An arginine on one helix of the target, with a loop glutamate and a patch of aliphatic side chains nearby, gave this site its mixed character. The target was an antitoxin Xre/MbcA/ParS-like toxin-binding domain-containing protein from Gammaproteobacteria, and the binder was a 126-residue nanobody. All structures and binding outcomes here were computed, with no measurements behind them.

Target sequence: MNTVYSNRPVSEEVVAKALINTKKELELSNEVVGNIIGVNASTMSRIVKNGHIKNAKTLEASLLLIRVYRSLYAILGGSHEAMRHWLTSQNKHLHGIPILQLQEMVGLVNVVQYLDAMRGRA

Starting nanobody: DVQLVESGGGLVQAGGSLRVSCAASGRTSRLYAMGWFRQAPGKEREFVAAINLKDGSTYYADSVKGRFTISRDSAKNTVYLQMNSLKPEDTAVYYCAAMIVNISGTLSRLSDYQYWGQGTQVTVSS

Predicted structure:
């Protein structure tokens, strides 16, 4: 569970670690994660190796992807297979396949908002 | 939304050849890759071969490399598996599969494929 309501800013290193964990737990390629957070696969590889995210917009997108993972984890009871299935299946409410939508800036925000609403109702 | 239909299975003598086909229909423009998996009686379904529909690159399981060739019709709706030098251990139901995005970075992972055909039986007699 990661939130941004703590009294201190979340460090770049803490965000990078959570992003790497998200990538590992969902078994996502560097290319896919890179597309979501707005970097190429080489930059994503360096983030995995070095644990640093310098760009502020990349940090914000990373936080959103981490939030997607944590929301799915809560909704689907921690089943990584269920989370990967959800990401690759047509979703009527999102009007598309979530993993493809996540790779666009507007789509990433839309998926976060959808999952936030689902968590709020549950 | 994507339907896959295999054909071309049958009985063949060891050392022989057989070609199986997979016709894709529906929303095929979004497909990233198509591949073949097989399941022998009492065994788990295993990767055989795949083709990346974006760049044409091909991937093979070690057990079939050099004997099997995956290819795509220029019309882009059909994928073929040419199976040469067949062995009795190649006997299995062969399943066509398709994926919309390369989630994990490999084409050999069964759980990354969303669409599956009904399968076609290939039997290699000794």
């Amino acid at each position: 569970m990661n939130t941004v309501y703590s009294n201190r800013p979340v460090s770049e290193e803490v965000v990078a670690k959570a992003l790497i964990n998200t990538k590992k737990e969902l078994e996502l390629s560097n290319e896919v994660v890179g597309n979501i957070i707005g970097v190429n696969a080489s930059t994503m590889s360096r983030i995995v190796k070095n644990g640093h995210i310098k760009n502020a917009k990349t940090l914000e997108a990373s936080l959103l992807l981490i939030r997607v993972y944590r929301s799915l984890y809560a909704i689907l009871g921690g089943s990584h297979e269920a989370m990967r299935h959800w990401l690759t299946s047509q979703n009527k409410h999102l009007h598309g396949i979530p993993i493809l939508q996540l790779q666009e800036m507007v789509g990433l925000v839309n998926v976060v908002q959808y999952l936030d609403a689902m968590r709020g109702r549950a | 939304d994507v339907q896959l239909v295999e054909s071309g299975g049958g009985l063949v003598q060891a050392g022989g050849s057989l070609r199986v086909s997979c016709a894709a229909s529906g929303r095929t423009s979004r497909l990233y890759a198509m591949g073949w998996f097989r399941q022998a009686p009492g065994k788990e379904r295993e990767f055989v071969a795949a083709i990346n529909l974006k760049d044409g690159s091909t991937y093979y399981a070690d057990s079939v490399k050099g004997r099997f060739t995956i290819s795509r019709d220029s019309a882009k709706n059909t994928v073929y598996l040419q199976m040469n030098s067949l062995k009795p251990e190649d006997t299995a139901v062969y399943y066509c599969a398709a994926m919309i995005v390369n989630i994990s970075g490999t084409l050999s992972r069964l759980s990354d494929y969303q669409y599956w055909g009904q399968g076609t039986q290939v039997t290699v007699s000794s």

Residues were numbered sequentially along each chain, not by an antibody scheme. In the starting model, the nanobody engaged through CDR3. Its Arg109 formed a salt bridge with target Glu27, and its Asp112 formed one with target Arg84. Binder Ile100 and Val101 rested against target Ile97 and Ile99, respectively, while binder Ile103 and Gln114 met target Thr88. This design was the first baseline, meaning the best design so far, on which each new variant was built.

In our computational screen, T106S was predicted to leave binding about unchanged. Neither threonine nor serine at this CDR3 position kept a steady contact with the target. Elsewhere, binder Val101 gained packing against target Leu100 and binder Ile100 lost it against target Ile97. The baseline stayed as it was.

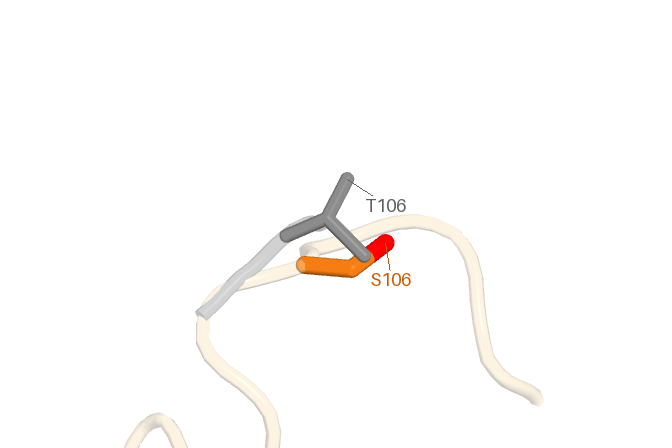
T106S, with the old side chain in gray and the new in orange; target residues, blue in other close-ups, were too distant to draw. Only one of the repeated predictions is pictured each time, with dashes for its possible hydrogen bonds; some don't hold up in repeat predictions, and the text doesn't count them.

For R109T, predicted binding was lower, and the mutation was dropped. Binder Arg109 had lain against target Glu27 and paired with its charge, despite sitting near the positive target Arg84. Threonine offered neither the reach nor the charge, and the variant could not be placed confidently on the target.

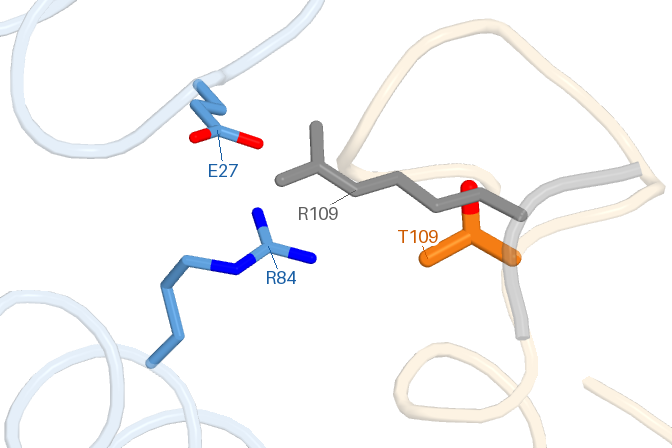
R109T, shown with target Glu27 and Arg84.

Modeled next was D112V, which appeared to impair binding severely and was not kept. Valine removed the carboxylate that had paired with target Arg84, and no reliable arrangement of the complex emerged. The salt bridge probably helped anchor CDR3.

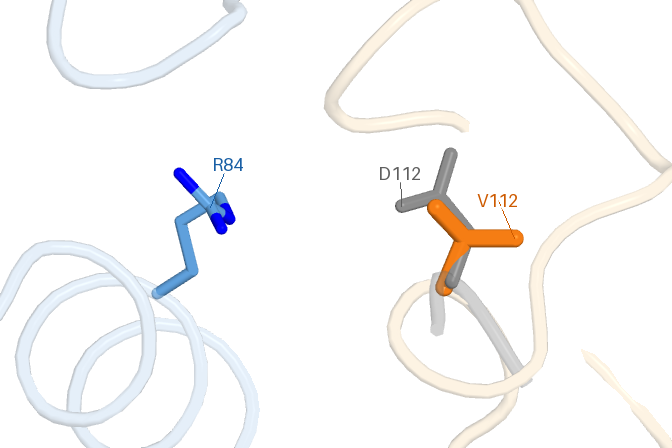
D112V beside target Arg84.

The model suggested that R109K left affinity about where it was. Lysine preserved the salt bridge to target Glu27 and stayed near target Arg84, but lost arginine's packing against the glutamate. Binder Val101 also picked up target Leu100. Charge therefore seemed to matter more than packing at position 109, though with no gain the baseline kept arginine.

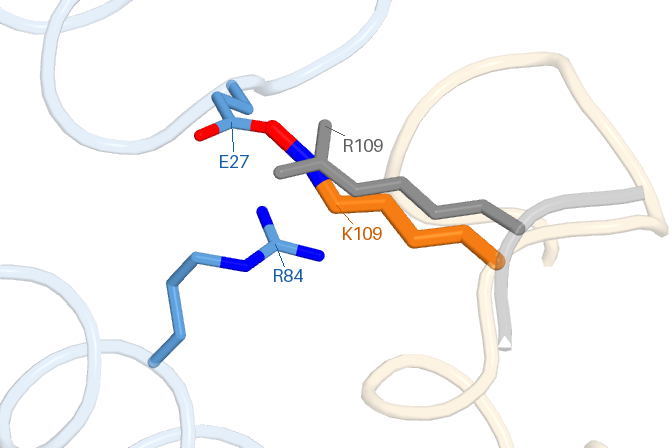
R109K with Glu27 and Arg84 of the target.

The R109N variant showed reduced binding in the prediction and was set aside. Asparagine could offer hydrogen bonds but no salt bridge to target Glu27, and the binding mode became uncertain. Polarity alone was apparently not enough.

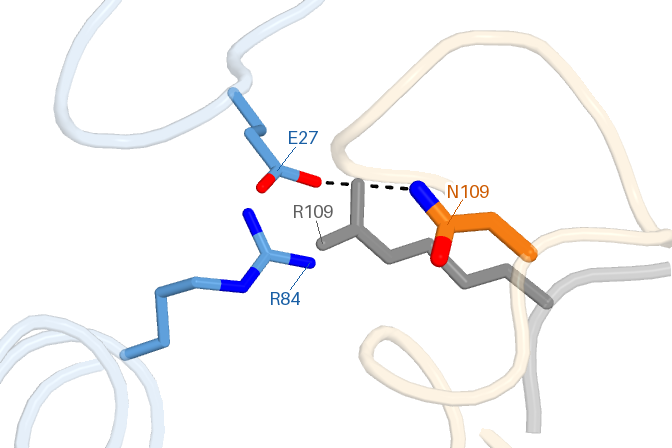
R109N near target Glu27 and Arg84.

In the screen, I100K was predicted to weaken binding, so isoleucine stayed. It had made a nonpolar contact with target Ile97, whereas the lysine variant found no dependable fit. A long, charged side chain was plausibly a poor match for this aliphatic patch.

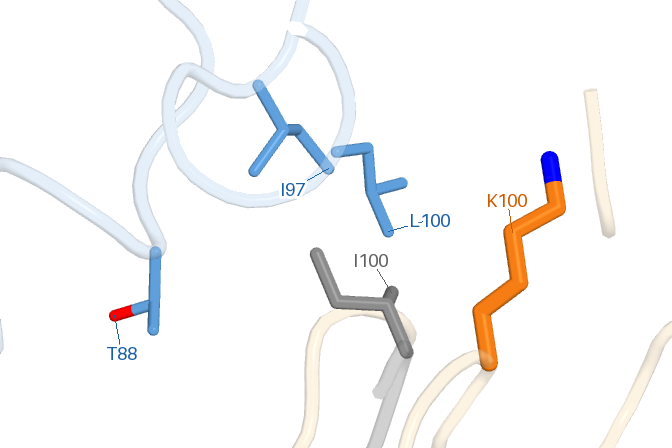
I100K among target Thr88, Ile97 and Leu100.

For I100T, computed binding held steady, and the baseline did not change. Threonine, branched at the beta carbon like isoleucine, still rested on target Ile97. Binder Val101 added contacts with target Thr88 and Leu100, and binder Ile103 with target Arg84, without evident benefit. Position 100 thus seemed to tolerate some polarity in a compact, uncharged residue.

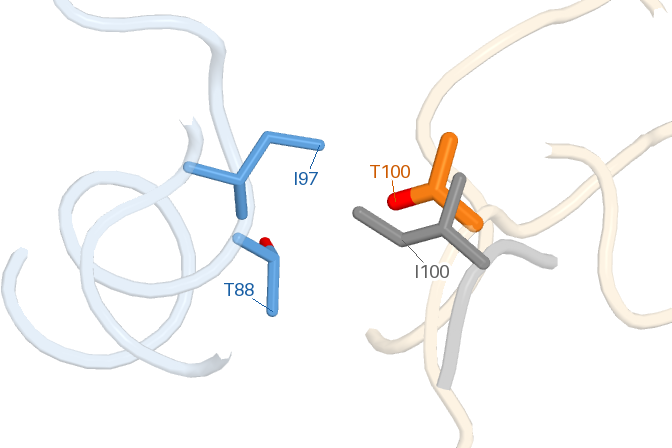
I100T alongside target Thr88 and Ile97.

When D112F was modeled, it appeared to impair binding greatly and was discarded. An aromatic ring replaced the acidic partner of target Arg84, leaving the complex poorly defined. Since the smaller valine had fared similarly, losing the charge to a nonpolar group was a likelier cause than bulk alone.

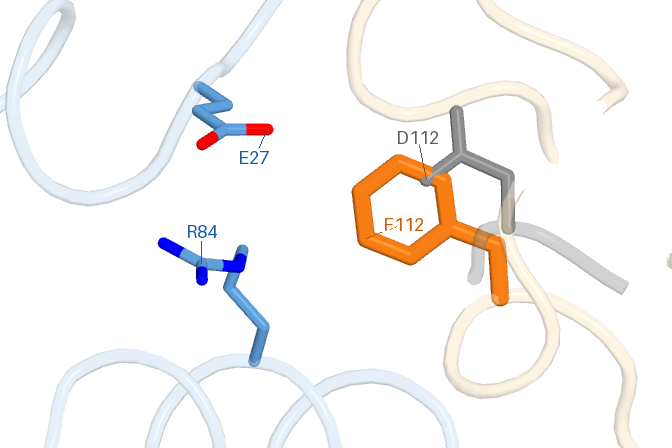
D112F, shown with target Glu27 and Arg84.

The model suggested that R109D left affinity far lower than before, and it was not adopted. Aspartate might have suited the nearby target Arg84, but it replaced the salt bridge to target Glu27 with a likely repulsion. No convincing complex was obtained, which pointed to the glutamate as the more important neighbor.

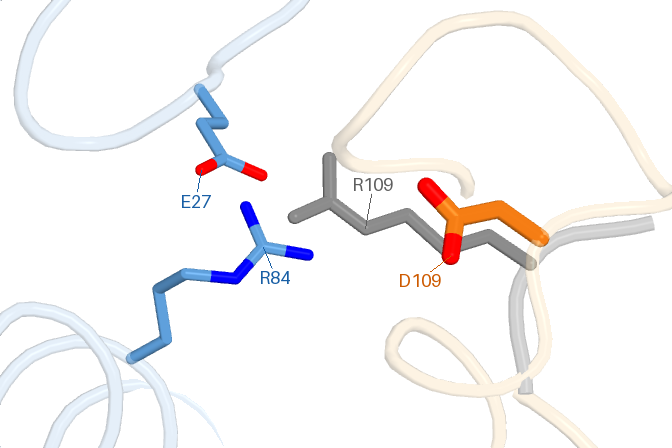
R109D next to target Glu27 and Arg84.

The I103H variant showed sharply reduced predicted binding and was rejected. Binder Ile103 had leaned on target Thr88 while its backbone hydrogen-bonded to that of target Ser29. With histidine, the nanobody's placement was unresolved. The flat, polar ring may have fitted badly enough to disturb the backbone pairing too.

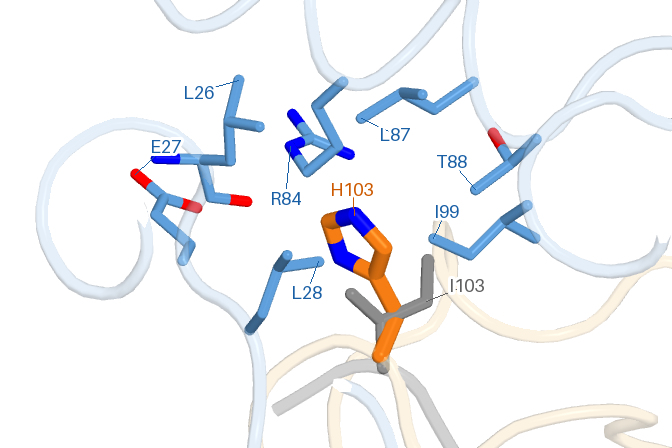
I103H amid target residues including Leu28, Leu87, Thr88 and Ile99.

In our screen, S104P was predicted to weaken binding greatly, and serine was retained. Binder Ser104 had only grazed target Glu27 and Ser29, yet the proline variant had no trustworthy bound structure. Proline's restricted backbone and missing amide hydrogen may have distorted CDR3 right beside binder Ile103.

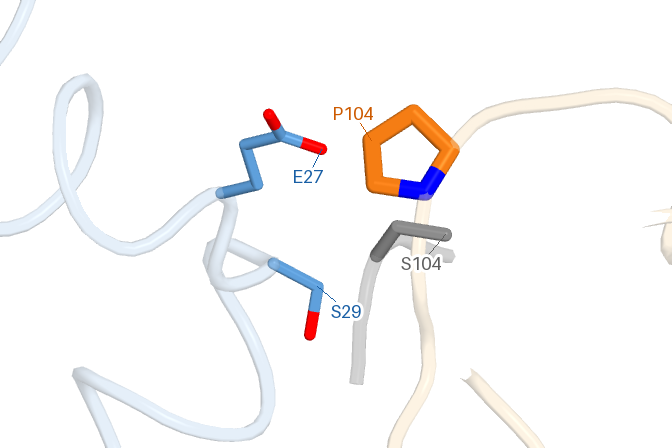
S104P with target Glu27 and Ser29.

For V101A, predicted binding was higher, and this variant became the baseline. Valine had pressed against target Ile99, whereas alanine only brushed target Leu100 and Gln103. Meanwhile, binder Asn102 gained a hydrogen bond to target Glu31. The smaller side chain perhaps let the loop settle where its neighbor could make that bond.

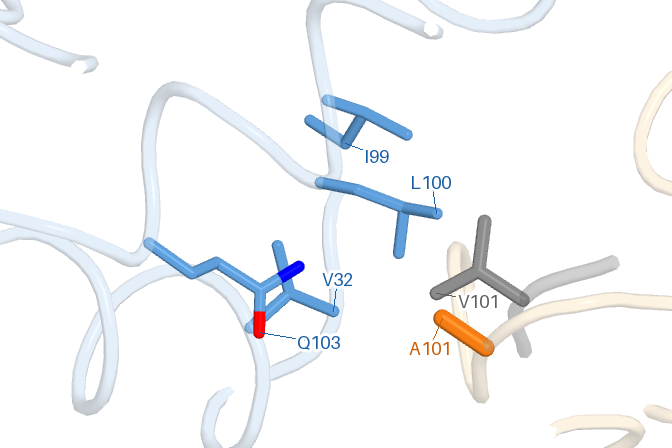
V101A among target Val32, Ile99, Leu100 and Gln103.

Modeled on that background, R30H appeared to enhance binding and was carried forward with V101A. In the baseline, Arg30 of the binder's CDR1 had lain against target Leu100, which histidine scarcely reached. Taking a charge away from a nonpolar surface may have helped, but no new contact explained the gain.

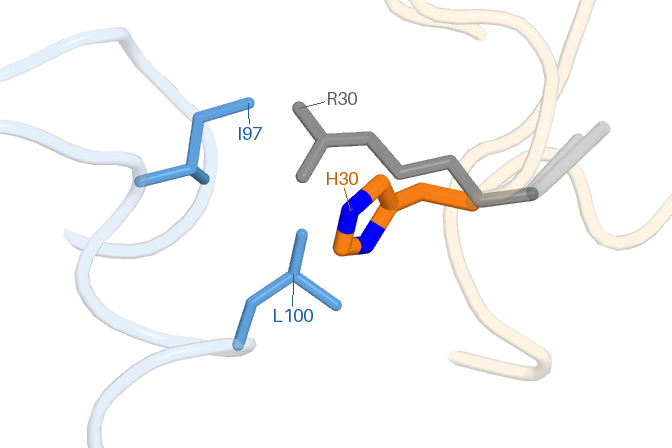
R30H near target Ile97 and Leu100.

The model suggested that Y32V left affinity much lower than before, so tyrosine stayed. This CDR1 residue had only a glancing contact with target Glu31, and valine had no lasting contact at all. The hydrogen bond from binder Asn102 to target Glu31 also disappeared, hinting that the aromatic ring had helped hold CDR3 in position.

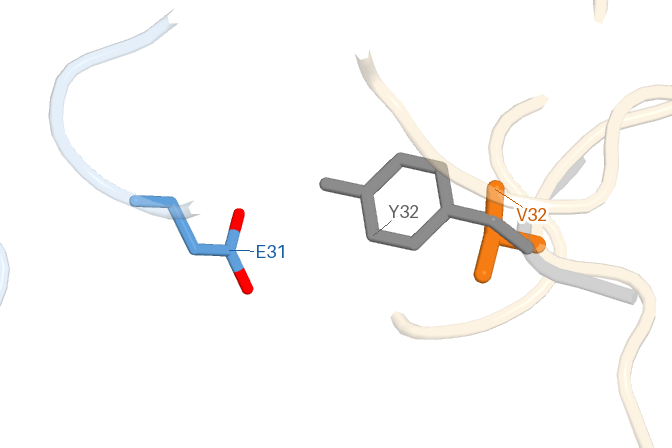
Y32V beside target Glu31.

The S104G variant showed reduced binding in the model and was dropped. Glycine skimmed target Glu27 and Ser29 just as serine had, so the contacts did not account for the loss. Added flexibility was one possible cause, which together with the proline result suggested a need for a particular backbone shape.

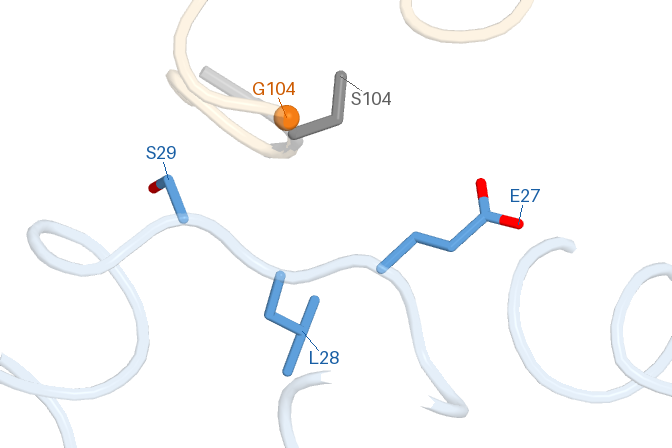
S104G along target Glu27, Leu28 and Ser29.

In the computational screen, I100V was predicted to strengthen binding, and it joined V101A+R30H in the baseline. Isoleucine had by then been contacting target Ile97 and Leu100, and valine kept only the former. One carbon shorter but still beta-branched and nonpolar, it may have fitted more comfortably. The similarly sized threonine had brought no gain, though it was more polar and was tried on an earlier baseline.

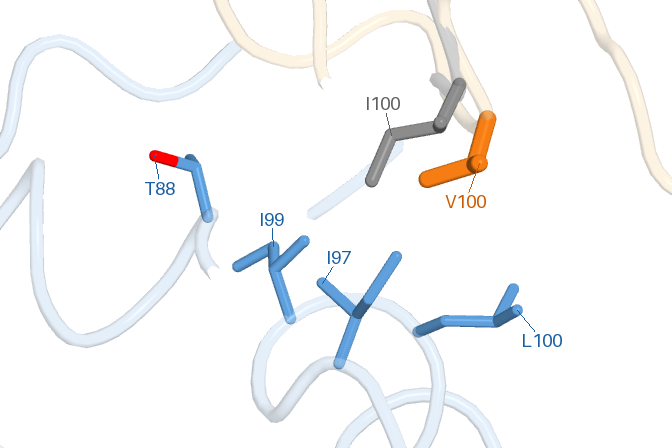
I100V with target Thr88, Ile97, Ile99 and Leu100.

For G105Y, expected binding was far lower, and glycine was kept. This CDR3 glycine had sat at the edge of contact with target Ser29, and tyrosine left the nanobody without a credible placement. There may have been no room for the ring, or the loop may have needed backbone angles that favor glycine.

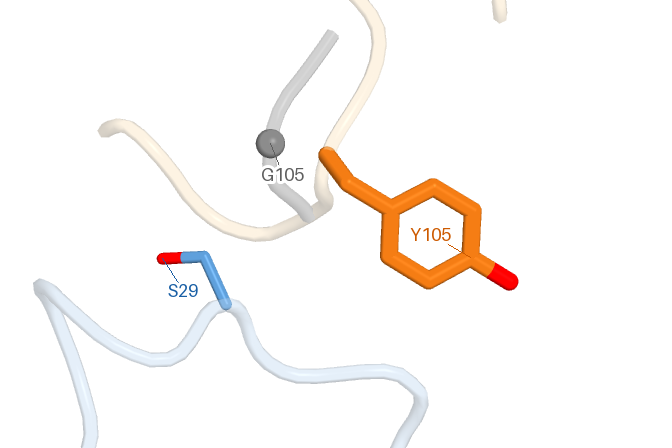
G105Y next to target Ser29.

As modeled, R109H appeared to impair binding severely and was not retained. Histidine, shorter than arginine and mostly neutral, lost the salt bridge to target Glu27 and held no stable target contact. New packing of binder His30 against target Leu100, and of binder Gln114 against target Thr88, did not compensate.

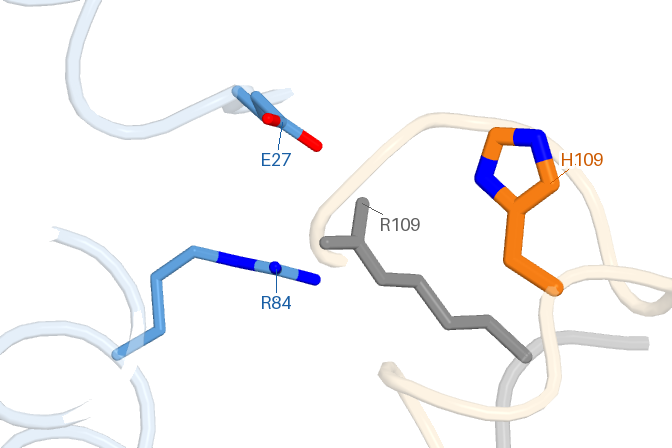
R109H, shown with target Glu27 and Arg84.

The best design overall was R30H+I100V+V101A, predicted to bind far better than the start, with moderate confidence in its modeled interface.

Final nanobody: DVQLVESGGGLVQAGGSLRVSCAASGRTSHLYAMGWFRQAPGKEREFVAAINLKDGSTYYADSVKGRFTISRDSAKNTVYLQMNSLKPEDTAVYYCAAMVANISGTLSRLSDYQYWGQGTQVTVSS

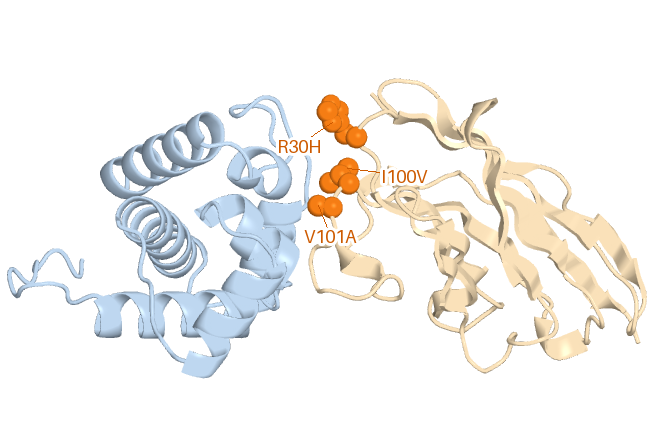
The whole final complex, with the target in pale blue, the binder in pale orange and the side chains changed by R30H+I100V+V101A as orange spheres.

The predictions favored a binder that answered the site's opposite charges: a long, positive side chain at 109, arginine or lysine, for target Glu27, and aspartate at 112 for target Arg84. They also favored isoleucine at binder position 103, resting on target Thr88 and paired through its backbone with target Ser29. In the final model, binder Asn102 hydrogen-bonded to target Ser29 and Glu31, and binder Gln114 lay against target Ile97, although neither binder position was varied.

Around target Ile97, Ile99 and Leu100, the predicted preference was for smaller binder residues: valine at 100, alanine at 101 and histidine in place of arginine at 30. Binder Tyr32, Ser104 and Gly105 were best left alone despite their faint contacts. The changes to avoid, by these predictions, were neutral or acidic residues at 109, nonpolar ones at 112, lysine at 100, histidine at 103, loss of the ring at 32, and mutations likely to reshape the loop at 104 and 105.